The starting design was an antibody Fv that sat across a helical stretch of its target, the small subunit of molybdopterin converting factor from Actinomycetes. All structures and binding outcomes here were computed, not measured in an assay.

Target: MELTVRYFAGARAAAGRAEETVPAGRSLDELTDHLATRHGERLAKVLTVASFLVDGVTCHDRQAPLPAGATIDVLPPFAGG

Starting design: VH: QVQLQESGPGLVKPSETLSLTCTVSGFSLSDHNLHWVRQAPGKGLEWLGVILPRGRTYYNTPFTSRLTISVDTSKNQFSLKLSSVTAADTAVYYCARVEDDGFQHWGQGTLVTVSS VL: EIVLTQSPDFQSVTPKEKVTITCRASQSVSDFLHWYQQKPDQSPKLLIKEASELVSGIPSRFSGSGSGTDFTLTINSLEAEDAATYYCQQTYIRPPTFGQGTKLEIK

Computed backbone of the complex, before any changes:
Amino acid sequence: MELTVRYFAGARAAAGRAEETVPAGRSLDELTDHLATRHGERLAKVLTVASFLVDGVTCHDRQAPLPAGATIDVLPPFAGG
Amino acid sequence: QVQLQESGPGLVKPSETLSLTCTVSGFSLSDHNLHWVRQAPGKGLEWLGVILPRGRTYYNTPFTSRLTISVDTSKNQFSLKLSSVTAADTAVYYCARVEDDGFQHWGQGTLVTVSS
Amino acid sequence: EIVLTQSPDFQSVTPKEKVTITCRASQSVSDFLHWYQQKPDQSPKLLIKEASELVSGIPSRFSGSGSGTDFTLTINSLEAEDAATYYCQQTYIRPPTFGQGTKLEIK
């Protein structure tokens, strides 16, 4: 099952799209490295300061495997306002 | 102006280490990922690996035991080392950069010939 | 690893003709498929990113289409300067991979 990544606010602008898919089998850290490889530096900077939801729940363990088919929300630091 | 320029010896003996430098200008190395890609004469393009802004590296599977990519931010330089070379490693080597998708910036390329 | 297969390997074409090059992926790459032009003794030059987005500065006679596994690069009215080798590249999954290339020559 593929992962779905959704971008919000400044993260959407940096990625140039609202969402995309990534093959499964990744941790959050591996996911962000994959996205940095795919999109380059603009998105990579946002990812270093973003918060992440995994299926709607805040993810703090960046090295745990992501559930197959999970939806990952990328929230830039100004989302709390 | 983003500029990338590869440099290094054009001839390397079999079993030795190929060592190349990519000198960059027009951006900070800590802000960009950098890829190495090669092209054997008359052949297609082969991705070798990437170094990401925080220093983490990913290498294409055939090269994981032989390839090291590194960065020296004080000199605005990326380096490639490929150990135990053979004639199959003869190629033009490129450094390349991704801004927001695809490889927008490429160096001019440098030919490395592996020959005794 | 995702294999990209281009067609044709080689094509001899007349100026002002429409040229179509295809790229087939061994599995879906969504729209993360890019097209490059490479002239002899030059580095590759990005033409089209994300299947269909024309890169700034590239002539409008170039266009791209497709998604998933089947992609097409079109040169709508070929000019002599378009003689080159063309490569597709996927960046959906690491490692990024390239097609084998399509060489266009002018008759």

Binder residues are marked HC (heavy chain) or LC (light chain), and numbering is sequential along each chain. HC His32 and HC Arg97 engaged target Glu41, while HC Leu52, HC Arg56 and HC Tyr58 gathered around target Asp33. LC Asp31 and LC Glu50 formed salt bridges with target Arg17, and LC Tyr92 lay against target Thr21, Pro23 and Arg38.

The first candidate carried HC P53L and was predicted to bind much more tightly. The proline, in CDR-H2, had made no lasting contact with the target, whereas leucine rested against target Ala44. A longer nonpolar side chain probably suited that small hydrophobic surface, though freeing the backbone from proline may also have helped. This became the working design.

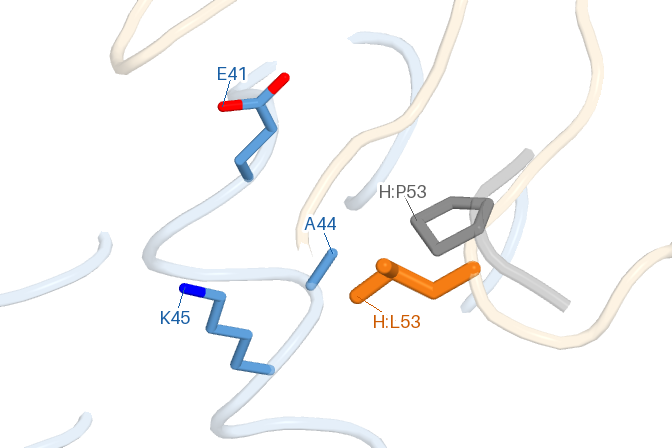
HC P53L near target Glu41, Ala44 and Lys45, with the old side chain gray, the new one orange and target residues blue. Throughout, dashed lines are the polar contacts of just the one model drawn; the text follows the consensus of the predictions, so the two can differ.

Combining HC R54D with LC E50H, T91S and I93S made the modelled interaction far weaker. HC Arg54 had touched target Thr48, LC Glu50 had paired with target Arg17, and LC Thr91 and LC Ile93 had met target Arg38 and Pro23, respectively. The candidate could not be placed reliably, so giving up the salt bridge was only one possible cause. The edits were dropped.

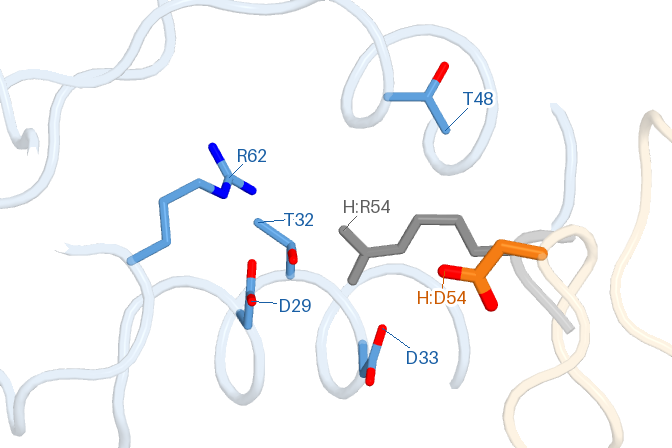
HC R54D overlaid on the earlier pose, near target Asp29, Asp33, Thr48 and Arg62.

With HC H35T alone, the Fv was predicted to bind much more weakly. This CDR-H1 histidine had only grazed target Thr37, and the threonine version had no dependable pose. So faint a contact did not explain the loss; the histidine may have supported the surrounding loops. It was retained.

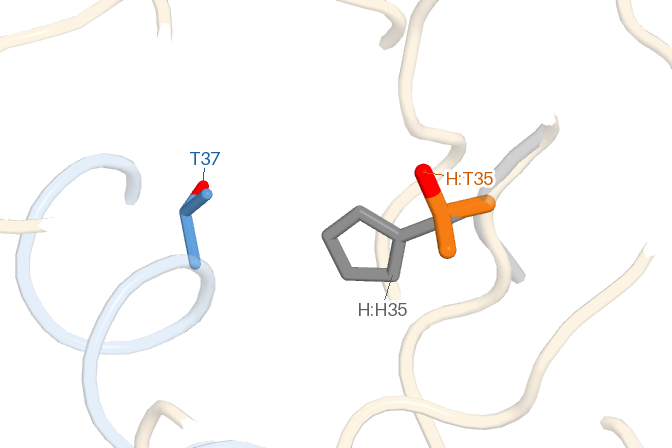
HC H35T overlaid on the earlier pose, beside target Thr37.

HC N33Y and D101E together strengthened the modelled interaction. HC Asn33 had hardly reached the target, but tyrosine lay against target Glu41 and Ala44 and hydrogen-bonded to the backbone of Ala36, Gly40 and Glu41. In CDR-H3, HC Glu101 kept the hydrogen bond to target His39 and added packing and a backbone bond. Better filling at HC position 33 was a plausible cause, though neither edit was tested alone. Both entered the working design.

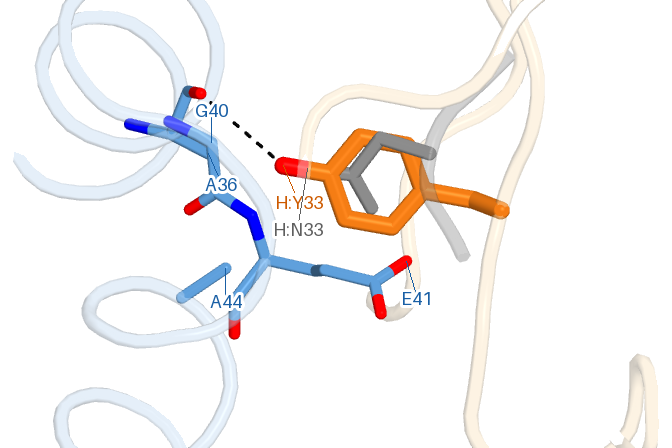
HC N33Y among target Ala36, Gly40, Glu41 and Ala44.

A candidate with HC H32Y and LC F32Y, T91H and R94Y was predicted to bind more weakly. HC Tyr32 lacked the histidine's hydrogen bonds to target Glu41 and Lys45, and LC His91 lacked the threonine's bond to the backbone of target Arg38. LC Tyr32 gained bonds to target Arg17, Glu20 and Arg38, and LC Tyr94 added contact with target His34, but these apparently did not compensate. The working design stood.

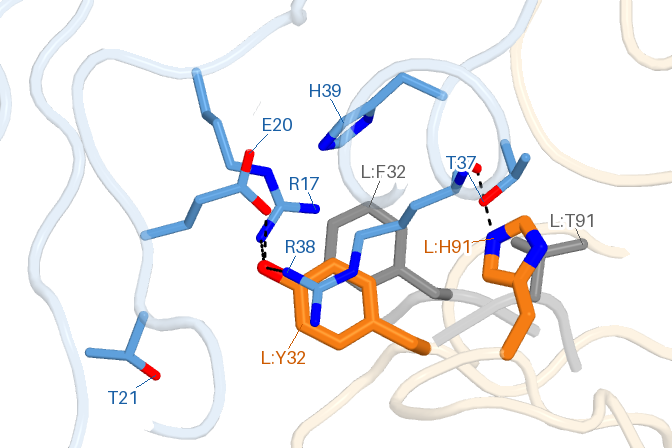
LC F32Y and T91H with target Arg17, Glu20, Thr37 and Arg38.

HC D31S, L53K and E101T, together with LC R94A, left the modelled interaction much weaker. HC Ser31 lost a backbone bond to target Lys45, and HC Lys53 met target Thr48 instead of Ala44 and Lys45. The shorter HC Thr101 and LC Ala94 gave up hydrogen bonds to target His39 and Thr37, respectively. Any of these losses could have contributed, and no edit was kept.

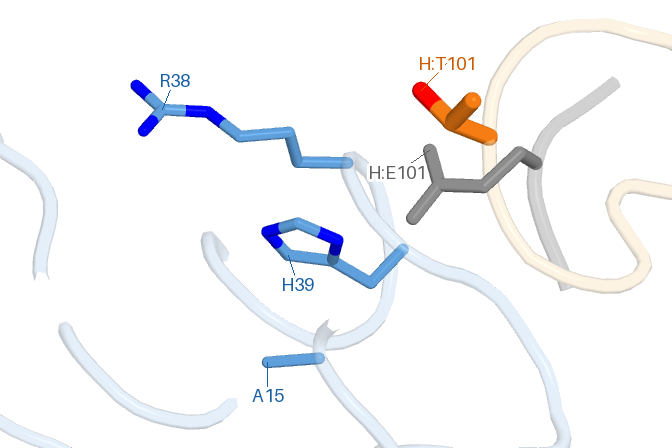
HC E101T near target Ala15, Arg38 and His39.

HC Y33I left predicted binding about the same. Isoleucine could not make the tyrosine's side-chain hydrogen bonds, but it nestled against target Ala36, Gly40 and Glu41 and bonded to Glu41 through its own backbone. This suggested that covering the patch mattered more than having a hydroxyl. Tyrosine stayed in the working design.

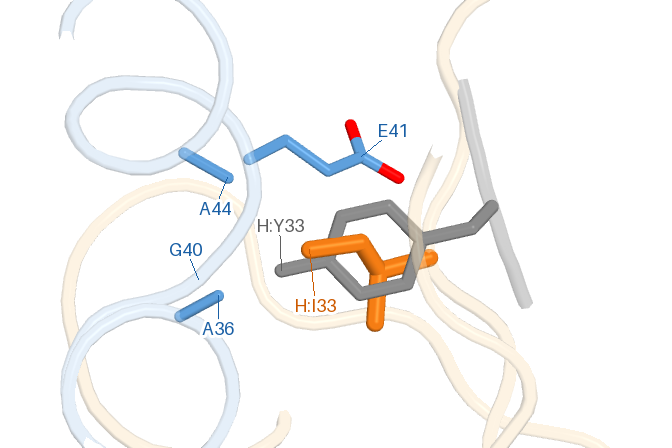
HC Y33I among target Ala36, Gly40, Glu41 and Ala44.

The candidate bearing HC H32W, Y58R and R97D plus LC T91W was predicted to bind far more weakly. HC His32 and HC Arg97 had held target Glu41, HC Tyr58 had bonded to target Asp33, and LC Thr91 to target Arg38. No trustworthy pose emerged. An aspartate facing Glu41 could have turned attraction into repulsion, and the tryptophans may have been too bulky. The set was discarded.

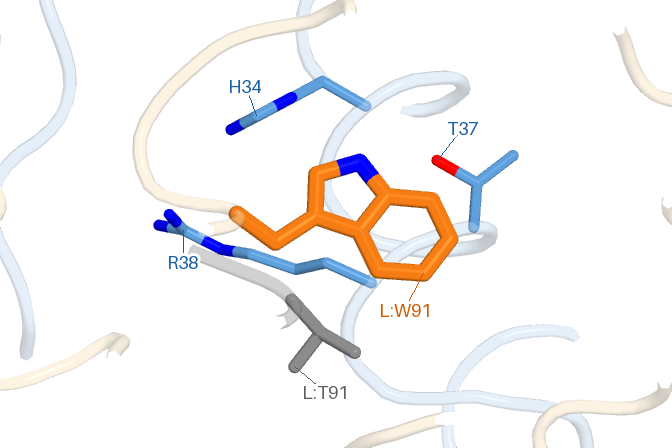
LC T91W with target His34, Thr37 and Arg38.

On its own, LC R94Y weakened the modelled interaction greatly. The CDR-L3 arginine had lain against target Thr37 and hydrogen-bonded to it, whereas tyrosine leaned on target His34. In the earlier combination, this tyrosine had kept the Thr37 contacts and the decline was milder, hinting that they mattered. Arginine remained.

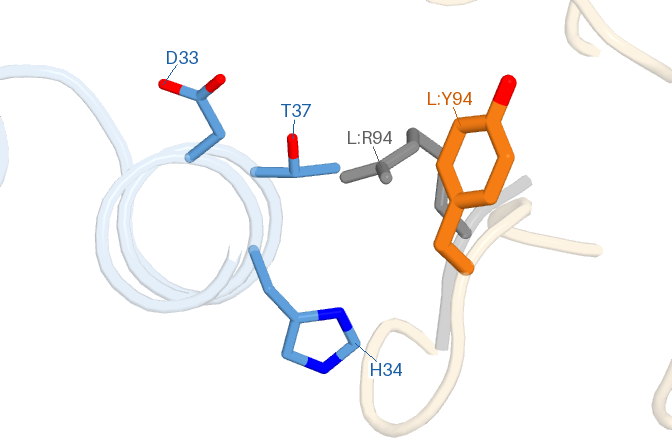
LC R94Y near target Asp33, His34 and Thr37.

With HC R54S and E101D and LC T91A and I93Y, the Fv was predicted to bind more tightly. HC Ser54 surrendered the arginine's salt bridges to target Asp29 and Asp33, but HC Arg56 now paired with both. HC Asp101 held target His39 as glutamate had, and LC Ala91 still met target Arg38, bonding through its own backbone. LC Tyr93 rested on target Pro23, where isoleucine had only brushed His34.

Aromatic rings often pack well against proline, but no single edit could be credited. The gain came even though HC Leu53 lost its packing and LC Arg94 its hydrogen bond to target Thr37. All four edits were carried forward.

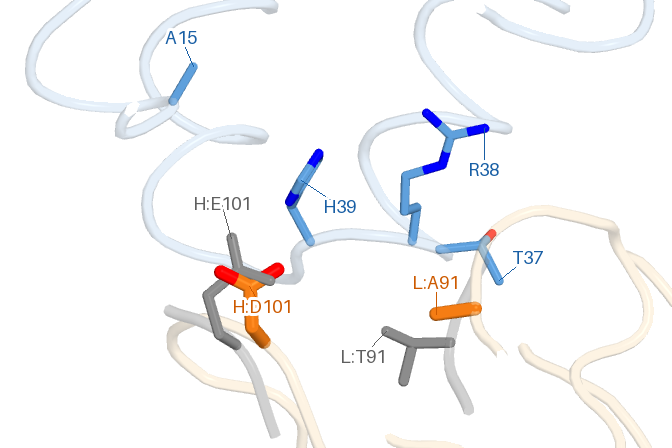
HC E101D and LC T91A with target Ala15, Thr37, Arg38 and His39.

HC Y33L, L52K and R56P with LC Y93F made the modelled interaction far weaker. HC Tyr33 had covered the patch around target Gly40, HC Leu52 and HC Arg56 had met target Asp33, and LC Tyr93 had touched target Pro23. The new contacts were too uncertain to read. Proline removed a charge suited to the target's aspartates and may have distorted CDR-H2, though the other edits could have shared the blame. None was adopted.

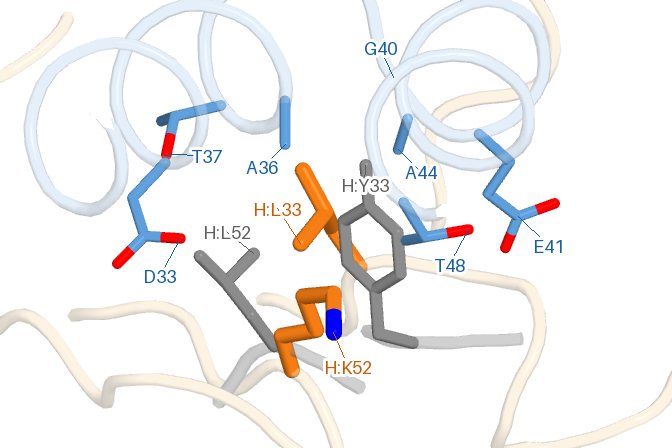
HC Y33L and L52K overlaid on the earlier pose, near target Asp33, Ala36, Gly40, Glu41 and Ala44.

The single edit HC R56Y gave a candidate predicted to bind much more weakly. The salt bridges to target Asp29 and Asp33 disappeared and the Fv shifted, leaving the tyrosine against target Leu53. A neutral ring apparently could not replace a positive charge at this acidic patch, so arginine was kept.

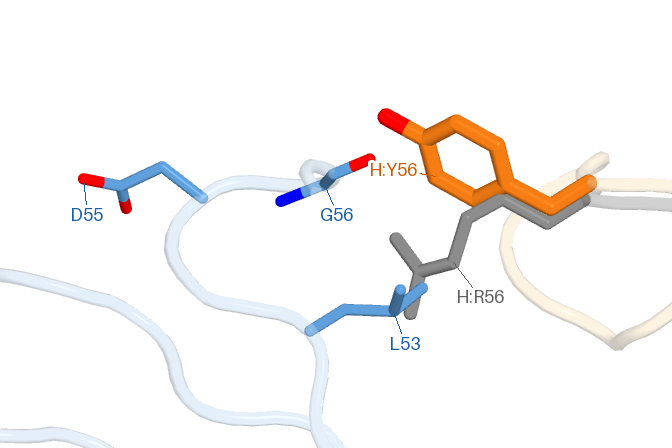
HC R56Y near target Leu53, Asp55 and Gly56, with the old binder overlaid on the new pose.

The modelled interaction got weaker with HC Y33F, Y58L and D101E plus LC E50H. HC Phe33 kept the packing but lost the hydroxyl's bonds, HC Leu58 lost the hydrogen bond to target Asp33, and LC His50 lost the salt bridge to target Arg17. HC Glu101 preserved the contacts with target His39. Since isoleucine had been tolerated at HC position 33, the losses at Asp33 and Arg17 seemed the likelier causes. The working design was unchanged.

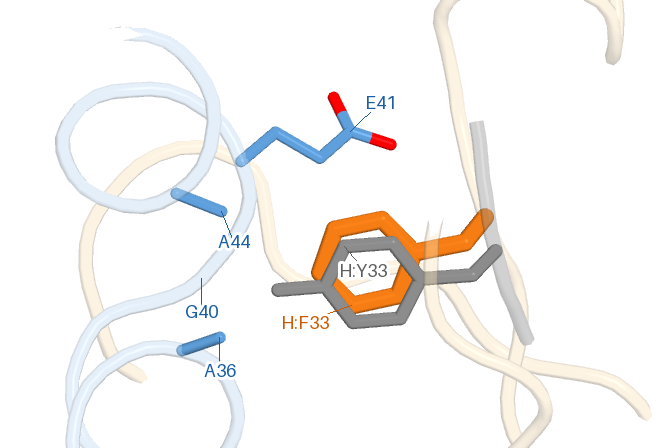
HC Y33F among target Ala36, Gly40, Glu41 and Ala44.

A candidate pairing HC V98K with LC Y92V was predicted to bind far more weakly. HC Lys98 kept the valine's contacts and added hydrogen bonds to the backbone of target Thr37 and Arg38. LC Val92 kept its backbone bonds but lost the tyrosine's bonds to target Glu2 and Thr21 and its packing against Thr21, Pro23 and Arg38. Neighbouring LC Ala91 also let go of target Arg38. Losing the ring was a plausible cause, though the lysine could not be cleared. Both edits were dropped.

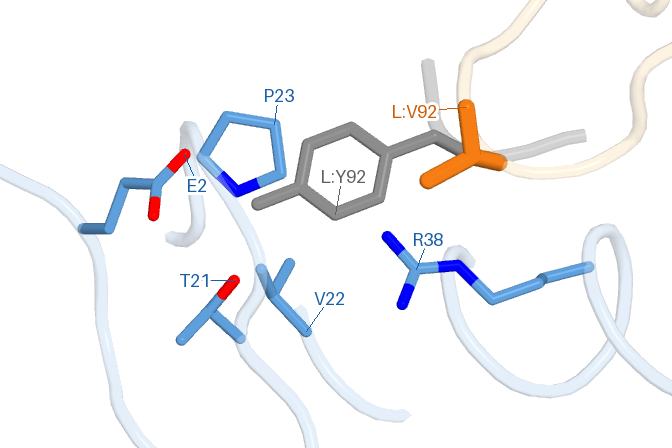
LC Y92V with target Glu2, Thr21, Pro23 and Arg38.

HC R56Y with LC Y92W made the modelled interaction much weaker. The edits replaced the arginine that paired with target Asp29 and Asp33 and the tyrosine that bonded to target Glu2 and Thr21, and no reliable placement was found. Because HC R56Y had been very costly alone, this said little about tryptophan. Neither edit was kept.

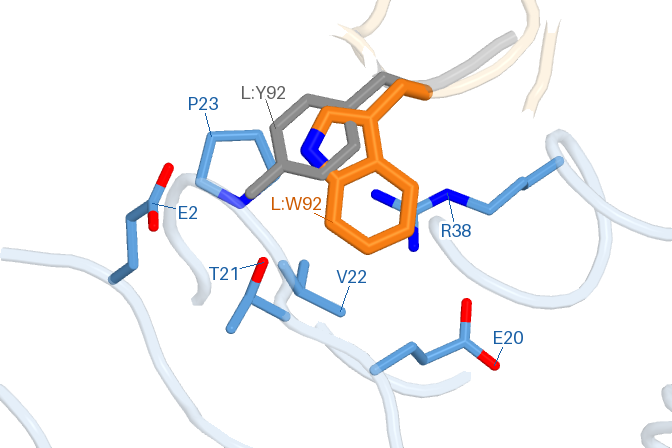
LC Y92W overlaid on the earlier pose, near target Glu2, Thr21, Pro23 and Arg38.

The best design overall carried HC N33Y, P53L and R54S and LC T91A and I93Y, with HC position 101 back at aspartate. It had a confidently modelled interface and was predicted to bind much more tightly than the start.

Final design: VH: QVQLQESGPGLVKPSETLSLTCTVSGFSLSDHYLHWVRQAPGKGLEWLGVILLSGRTYYNTPFTSRLTISVDTSKNQFSLKLSSVTAADTAVYYCARVEDDGFQHWGQGTLVTVSS VL: EIVLTQSPDFQSVTPKEKVTITCRASQSVSDFLHWYQQKPDQSPKLLIKEASELVSGIPSRFSGSGSGTDFTLTINSLEAEDAATYYCQQAYYRPPTFGQGTKLEIK

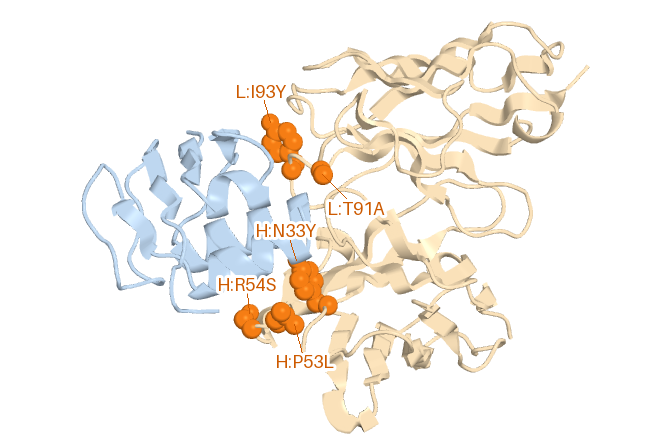
The whole final complex, with the target pale blue, the binder pale orange and side chains that differ from the start as orange spheres.

The predictions favored a binder that matched the target's charged patches: HC Arg56 against target Asp29 and Asp33, HC Arg97 against target Glu41, HC Asp100 against target Arg42, and LC Asp31 and LC Glu50 against target Arg17. Of these, only HC Arg56 was tested alone. Single edits also supported keeping LC Arg94 beside target Thr37 and histidine at HC position 35.

For packing, they favored tyrosine or isoleucine at HC position 33, and leucine over proline at HC position 53, although that leucine's contact did not persist. Combined edits pointed less firmly to tyrosines at LC positions 92 and 93 around target Pro23, hydrogen-bonding rings at HC His32 and HC Tyr58, either acidic residue at HC position 101 for target His39, and a small side chain at LC position 91. The changes to avoid, by these predictions, were removing or reversing paired charges, crowding LC position 91, and trading established contacts for new hydrogen bonds elsewhere.